# Side-chain substitutions in a minibinder against ubiquitin-conjugating enzyme E2 32

The target is the UBC core domain of ubiquitin-conjugating enzyme E2 32 from Arabidopsis thaliana.

Target sequence: PAVKRILQEVKEMQANPSDDFMSLPLEENIFEWQFAIRGPGDTEFEGGIYHGRIQLPADYPFKPPSFMLLTPNGRFETNTKICLSISNYHPEHWQPSWSVRTALVALIAFMPTSPNGALGSVDYPKDERRTLAIKSRETPPKYGSPERQKIIDEIH

Starting binder sequence: LTRKQYIKMLREEVDMLRRMLDSGRLLNLLAPGRSEEDKAIFIRGWEKYIRKDERELAEAERQ

In silico complex, binder last:
């Protein structure tokens, strides 16, 4: 059931490309996806390209995905799970009809909210976040796995 | 995808995103105790994406 749902979402992601995000699973593990998001306009993140990883639980879609960013961004600590309520603290609010696409839209919308001292959040000044947004376009993050790095480079 | 299939897919996505907004379930994605300012920021970002999809849908329907 999880595998079938995941493969369907891969088809939908490929059929409906977005200018705001892109994501593909690893061939070796379809429960792990690489993604990139474009920083939301009219924020200090505008123009930024931020890479990250999604981990789908074994009982997806009945439990929510979890996210982390790899690209320095000044809002979320890199290589650390992002504290969206449904992904970490209130999985009961997740609805199985929601998808990776929906979650990526939510992540983009969530990015400009205040860190609130939450785990996995950092509170950089807006000018530093702006600098990181510009920098993010120059070089994709490096990750040790060749497969992961290949996907990162293709998305960038 | 054919143009017809693409339009259908976009329409379904817009409908789903609007239902989440209209039902109030969108705010379930935020941790409890978030300020009204943070809620408004999140909702505006969600609405911005919906409007982007709606523009794409309208453009696709014109062609």
């Amino acid at each position: 059931p999880a595998v079938k749902r995941i493969l369907q979402e891969v088809k939908e992601m490929q059929a409906n490309p977005s200018d705001d995000f892109m994501s593909l699973p690893l061939e070796e593990n379809i429960f792990e996806w690489q993604f990139a998001i474009r920083g939301p306009g009219d924020t200090e993140f505008e123009g930024g390209i931020y890479h990250g990883r999604i981990q789908l639980p074994a009982d997806y879609p009945f439990k929510p995905p979890s996210f982390m960013l790899l690209t320095p961004n000044g809002r979320f600590e890199t290589n650390t799970k992002i504290c969206l309520s449904i992904s970490n603290y209130h999985p009961e609010h997740w609805q199985p009809s929601w998808s990776v696409r929906t979650a990526l839209v939510a992540l983009i919308a969530f990015m400009p909210t205040s860190p609130n001292g939450a785990l996995g959040s950092v509170d950089y000044p807006k000018d530093e976040r702006r600098t990181l947004a510009i920098k993010s376009r120059e070089t994709p993050p490096k990750y040790g796995s060749p497969e992961r790095q290949k996907i990162i480079d293709e998305i960038h | 995808l054919t143009r017809k299939q693409y339009i259908k897919m976009l329409r379904e996505e817009v409908d789903m995103l609007r239902r989440m907004l209209d039902s109030g379930r969108l705010l379930n994605l935020l941790a409890p105790g978030r300020s009204e300012e943070d809620k408004a920021i999140f909702i505006r970002g969600w609405e911005k994406y919906i409007r982007k999809d709606e523009r794409e849908l309208a453009e696709a329907e014109r062609q």

Every structure and change in binding described here is a computed prediction rather than a measurement.

## Ala58→Asp

The Ala58→Asp variant is predicted to bind the target about as well as the starting design. Position 58 lies in the binder's third helix, where neither alanine nor aspartate makes lasting contact with the target, so the added negative charge presumably has no partner to attract or repel. The starting design remains the current lead.

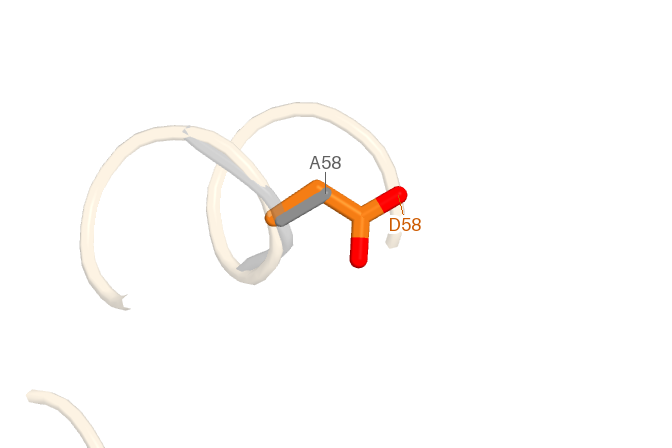
Ala58→Asp, with the old side chain in gray and the new in orange; target residues, blue in close-ups, are too distant to appear here. The close-ups each come from a single predicted structure, whose polar contacts are dashed; a bond that most other predictions lack is treated as absent in the text.

## Met9→Tyr + Asp38→Phe

Given Met9→Tyr + Asp38→Phe, predicted binding drops sharply. In the current lead, Met9 of the first helix rests against target Ala15 and Asn16, while Asp38 of the third helix lies against target Thr113 and Ser114 and hydrogen-bonds to the latter. With both aromatic rings present, the binder cannot be placed reliably on the target. Phenylalanine cannot reproduce the aspartate's hydrogen bonding, and either ring might be too bulky, but their effects cannot be separated. Neither is kept.

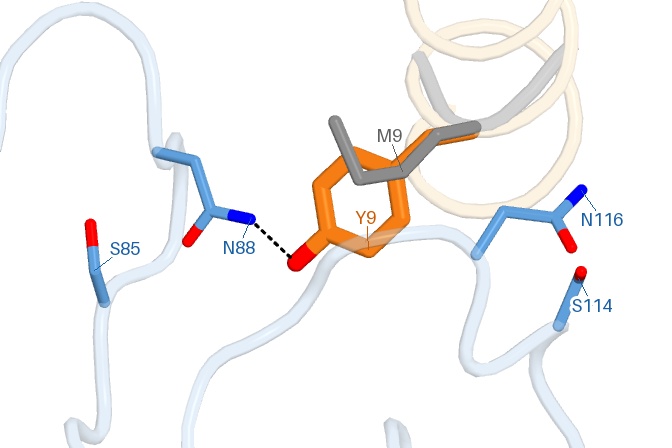
Met9→Tyr, with the old binder superimposed on the new pose and target Ser85, Asn88, Ser114 and Asn116 drawn.

## Phe42→Leu

Were the binder to take on Phe42→Leu, the expected result would be essentially no change in binding. Phe42, in the third helix, covers target Ala106, Ala109 and Phe110, whereas the smaller leucine reaches only Ala109. Contacts also shift elsewhere: binder Leu26 meets target Trp98, for example, while binder Leu30 leaves target Phe110. Such gains and losses may cancel, and the candidate is set aside.

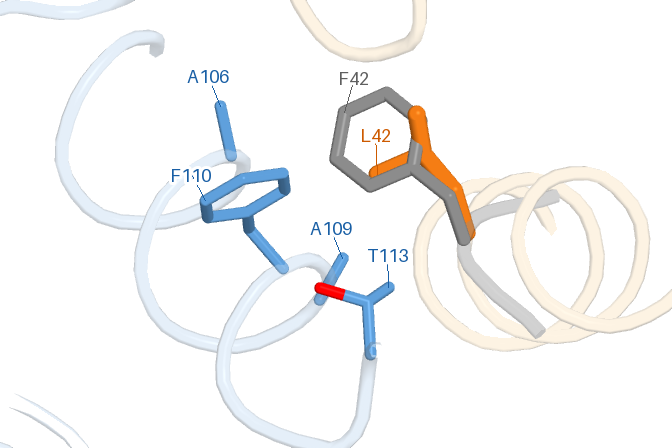
Phe42→Leu beside target Ala106, Ala109, Phe110 and Thr113.

## Phe42→Ile

The Phe42→Ile mutant is predicted to bind more avidly than the current lead. Isoleucine gives up target Ala106 and Ala109, keeps Phe110 and adds Thr113. Nearby, binder Leu30 moves from target Phe110 to Ala106, and binder Leu29 gains target His93 while losing its backbone hydrogen bond to target Ser85. Since the equally sized leucine brings no benefit, the advantage plausibly comes from shape, with isoleucine's branching near the backbone suiting this surface. This candidate becomes the current lead.

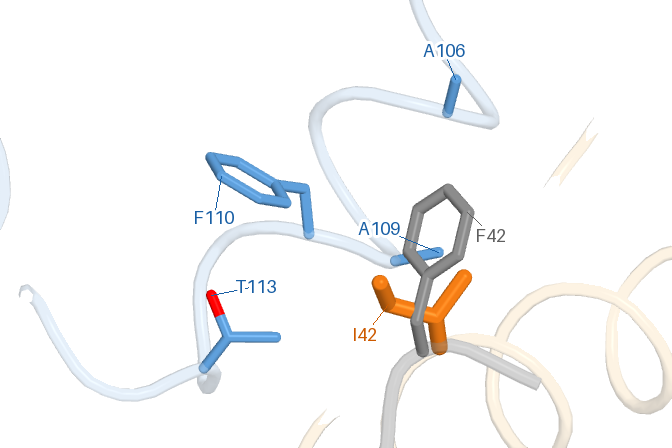
Phe42→Ile beside target Ala106, Ala109, Phe110 and Thr113.

## Ile43→Ala

The Ile43→Ala variant is modelled as a far weaker binder than the current lead. Ile43, in the third helix, has no persistent contact with the target, yet shortening it leaves the complex without a trustworthy arrangement. Interface contacts do not explain this. One possibility is that the isoleucine supports the packing of the binder's own helices. Ile43 is retained.

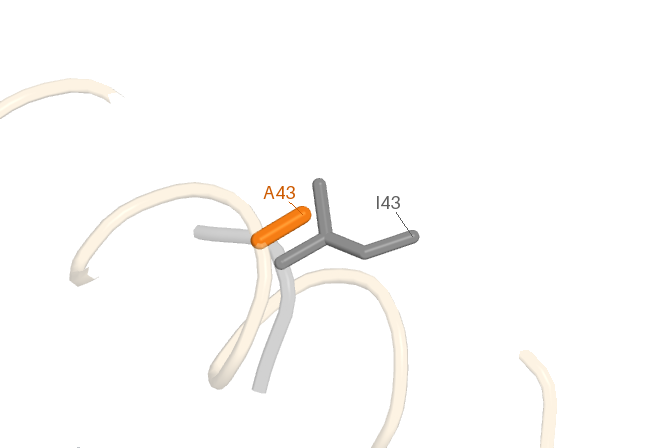
Ile43→Ala, with no target residue near enough to be drawn.

## Met9→Val

The Met9→Val variant probably binds about as well as the current lead, according to the prediction. In that design, Met9 of the first helix touches target Glu12 and Asn16; the shorter valine makes no sustained contact. Binder Met16 gains target Ser97, while binder Trp46 loses target Trp98 and Thr102. The methionine's contact with this polar patch therefore appears dispensable, but the substitution is not adopted.

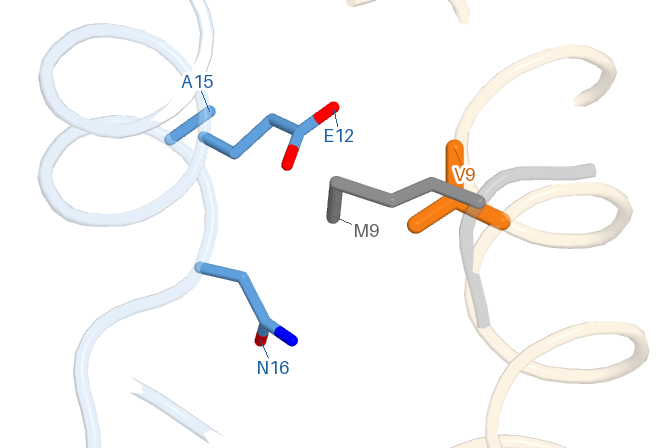
Met9→Val near target Glu12, Ala15 and Asn16.

## Glu13→Gln

With Glu13→Gln, computed binding stays level. Glu13, in the binder's first helix, forms a salt bridge with target Arg101. Neutral glutamine forfeits that pairing and hydrogen-bonds to target Asn16 instead, as binder Glu56 now also does. The new polar contacts may compensate for the lost charge pair. The current lead is unchanged.

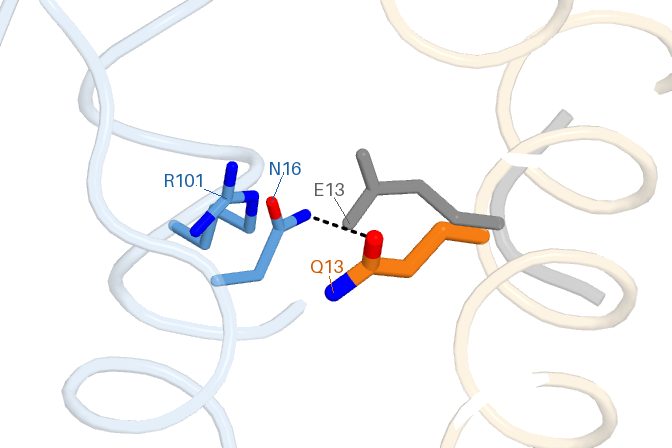
Glu13→Gln with target Asn16 and Arg101.

## Glu13→His

If the binder carried Glu13→His, no appreciable change in binding would be expected. Histidine still lies against target Arg101 but forms no salt bridge, and binder Pro32 and Arg34 pick up contact with target Ile86. Together with the glutamine result, this suggests that a negative charge at position 13 is not essential, as is often true of salt bridges that compete with water. Glu13 stays.

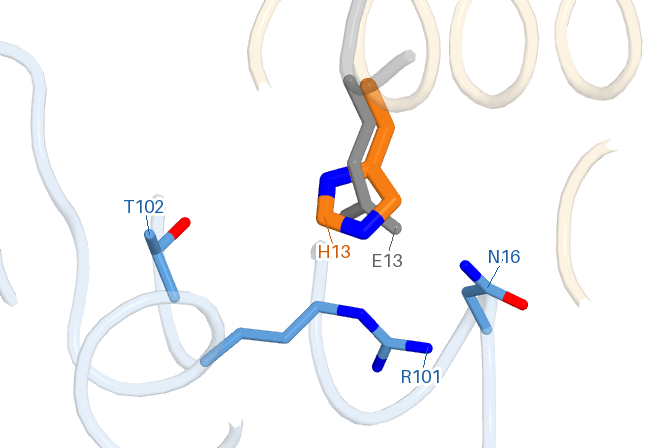
Glu13→His with target Asn16, Arg101 and Thr102.

## Arg25→Glu + Glu56→Lys

The Arg25→Glu + Glu56→Lys mutant should, by prediction, bind more avidly than the current lead. In the second helix, Arg25 leans on target Gln95, which the glutamate only grazes. In the third helix, Glu56 scarcely reaches target Asn16, whereas lysine hydrogen-bonds to it and to the backbone of target Pro17. Binder Lys52 also settles against target Asp20.

A long side chain that donates hydrogen bonds is chemically well matched to the oxygens of this target loop. Neither substitution is examined alone, however, so the gain belongs to the pair. Both join Ile42 in the current lead.

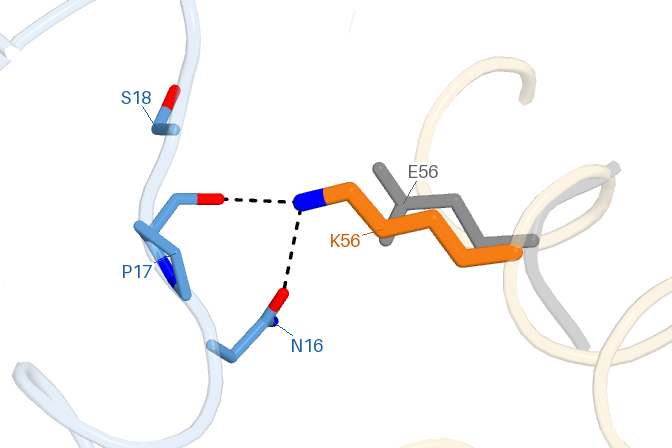
Glu56→Lys beside target Asn16, Pro17 and Ser18.

## Ile42→Leu + Ile43→Ala

The Ile42→Leu + Ile43→Ala variant is predicted to be a much weaker binder than the current lead. Before the change, binder Ile42 contacts target Phe110 and Thr113, and its neighbor Ile43 has no stable target partner; afterwards, no dependable binding geometry emerges. Ile43→Ala alone has a similar effect in the earlier design, while leucine at position 42 is tolerated in the starting one, so the alanine is the likelier cause. Both substitutions are discarded.

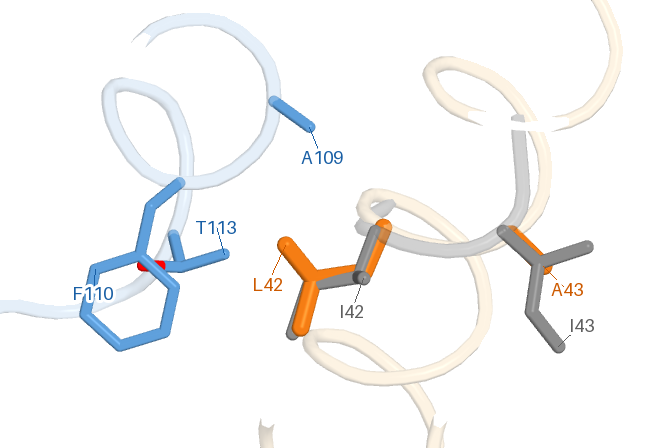
Ile42→Leu + Ile43→Ala with target Ala109, Phe110 and Thr113.

## Ile41→Leu

The Ile41→Leu variant and the current lead are predicted to bind about equally. Ile41, in the third helix, spans target Pro112 and Thr113, but leucine keeps only Pro112, and binder Ile42 slips off target Phe110. In possible compensation, binder Met16 meets target Thr102 and binder Glu25 hydrogen-bonds to target Gln95. The substitution is not carried forward.

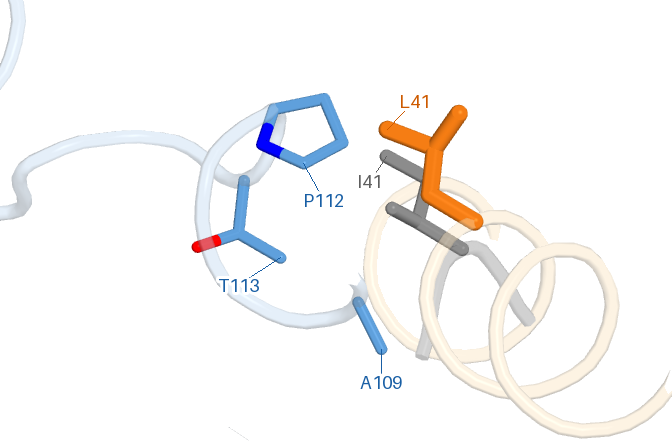
Ile41→Leu beside target Ala109, Pro112 and Thr113.

## Tyr6→Arg + Arg34→Tyr

Modelled binding drops with Tyr6→Arg + Arg34→Tyr. Tyr6, in the first helix, only brushes target Ala15 and Asn16, and arginine there gains a hydrogen bond to the Ala15 backbone. In the binder's loop, Tyr34 keeps the contact with target Phe110, adds Asn116 and removes a positive charge from the vicinity of target Arg75. It lacks Arg34's hydrogen bond to the backbone of target Ser114, however, and binder Lys56 loses its bond to target Asn16. These losses may outweigh the gains, although neither substitution can be blamed individually. The current lead stands.

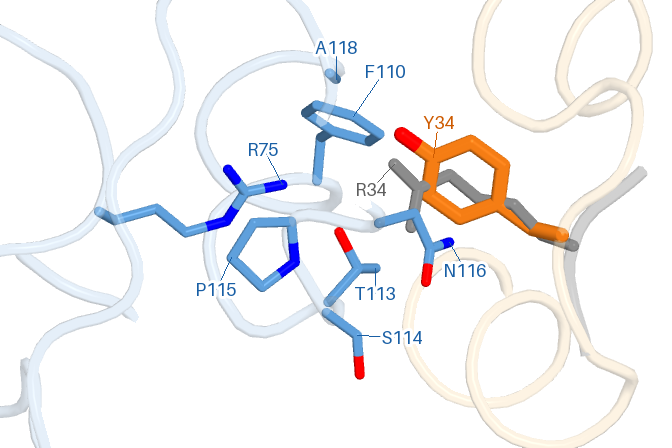
Arg34→Tyr among target residues including Arg75, Phe110, Ser114 and Asn116.

## Leu30→Asn + Tyr49→His

Adopting Leu30→Asn + Tyr49→His would bring a predicted loss of binding. In the second helix, Leu30's nonpolar contact with target Ala106 gives way to a backbone hydrogen bond with target Ser85. In the third helix, Tyr49 rests on target Phe21 and Val105 and hydrogen-bonds to Arg101; histidine keeps Val105 but otherwise turns to target Asp20, forming a hydrogen bond there. Both substitutions trade hydrophobic contact for polar contact, which may explain the decline, though their shares are unknown. Neither is retained.

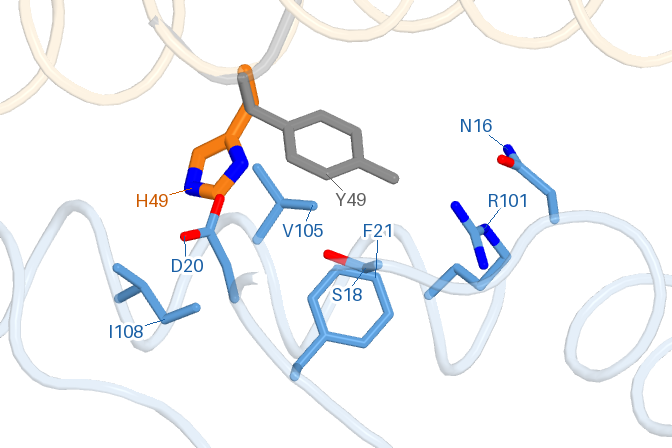
Tyr49→His among target residues including Asp20, Phe21, Arg101 and Val105.

## Trp46→Tyr

The Trp46→Tyr mutant is expected to bind less avidly than the current lead. Trp46, in the third helix, lies across target Val105 and Ala106, while tyrosine reaches only Val105. Binder Lys52 also loses its packing against target Asp20, and new contacts with target His90, His93 and Trp98 evidently do not compensate. The broad indole probably covers this nonpolar helical face better than a smaller phenol ring can. Trp46 is kept.

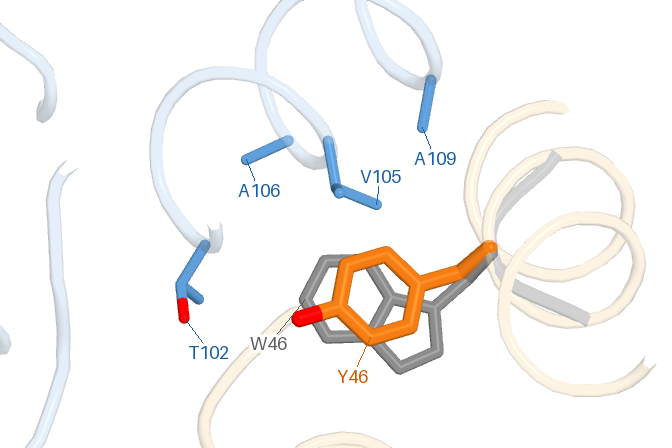
Trp46→Tyr against target Thr102, Val105, Ala106 and Ala109.

## Met16→Trp

The Met16→Trp variant is computed to be a far weaker binder than the current lead. Met16, in the first helix, makes only glancing contact with target Ser97, Trp98 and Thr102, and with tryptophan the binder has no well-defined position on the target. Light contact need not mean spare room: a rigid indole may crowd the interface or the binder's own core where flexible methionine fits. The candidate is rejected.

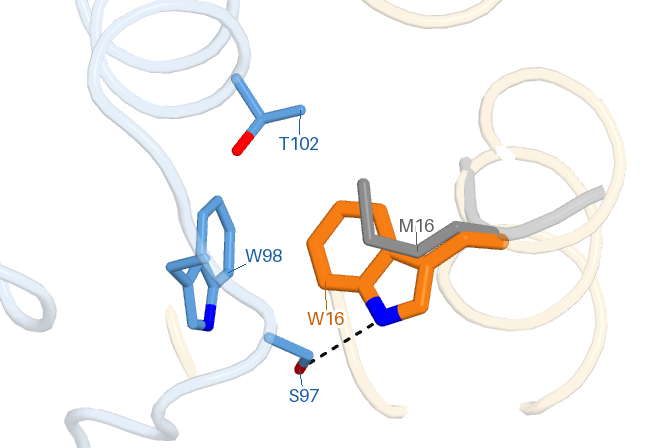
Met16→Trp near target Ser97, Trp98 and Thr102.

## Leu29→Trp

The Leu29→Trp variant is predicted to bind the target better than the current lead. Leu29, in the second helix, touches target His93 and Trp98. Tryptophan preserves these contacts and extends to target Leu84, Ser85, Trp94 and Ala106. The indole appears to fill a largely aromatic and aliphatic recess that leucine only partly occupies. The substitution is carried forward.

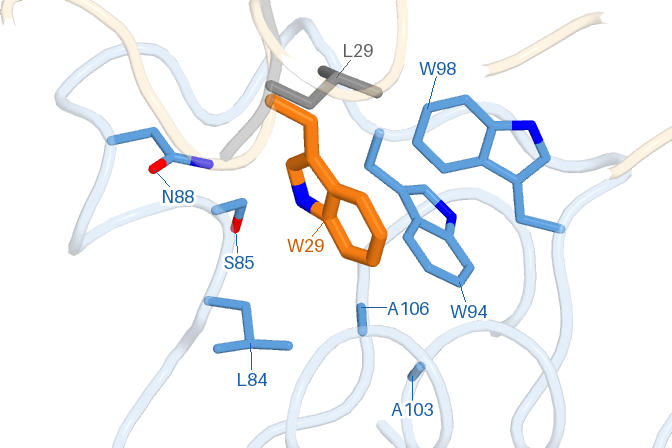
Leu29→Trp among target residues including Leu84, Ser85, Trp94, Trp98 and Ala106.

## Arg25→Glu + Leu29→Trp + Phe42→Ile + Glu56→Lys

The best design overall combines these four substitutions. It is predicted to bind far better than the starting design, and its interface is modelled with confidence.

Final binder sequence: LTRKQYIKMLREEVDMLRRMLDSGELLNWLAPGRSEEDKAIIIRGWEKYIRKDERKLAEAERQ

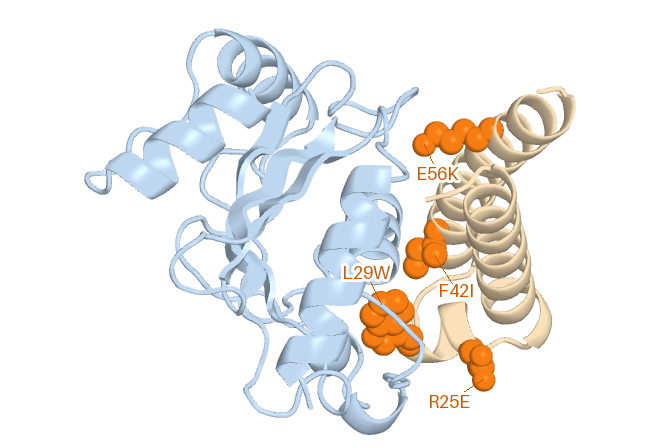
The final complex, with the target in pale blue, the binder in pale orange and the side chains that differ from the start as orange spheres.

The predictions favor a binder that covers the target's helical face from Thr102 to Phe110, and the adjoining recess by Trp94 and Trp98, with well-fitted hydrophobic side chains. On the binder, this means tryptophan at position 29 for the recess, tryptophan at 46 over target Val105 and Ala106, and isoleucine at 42 against target Phe110 and Thr113. Binder Leu30 and Tyr49, examined only together, are preferred to a more polar pair.

Around this center, the favored design makes hydrogen bonds to target loops. Binder Lys56, introduced together with Glu25, engages target Asn16 and Pro17, while binder Arg34 and Asp38 hold the backbone of target Ser114; the evidence for all of these comes from paired substitutions. Binder positions 9, 13, 41 and 58 accept the single substitutions tried with little predicted effect.

The predictions argue against shrinking binder Ile43 to alanine, despite its lack of target contact, against tryptophan at 16 or tyrosine at 46, and against placing aromatic rings at 9 and 38 together. Added bulk is favored where the target appears to have room for it, as it does opposite binder position 29.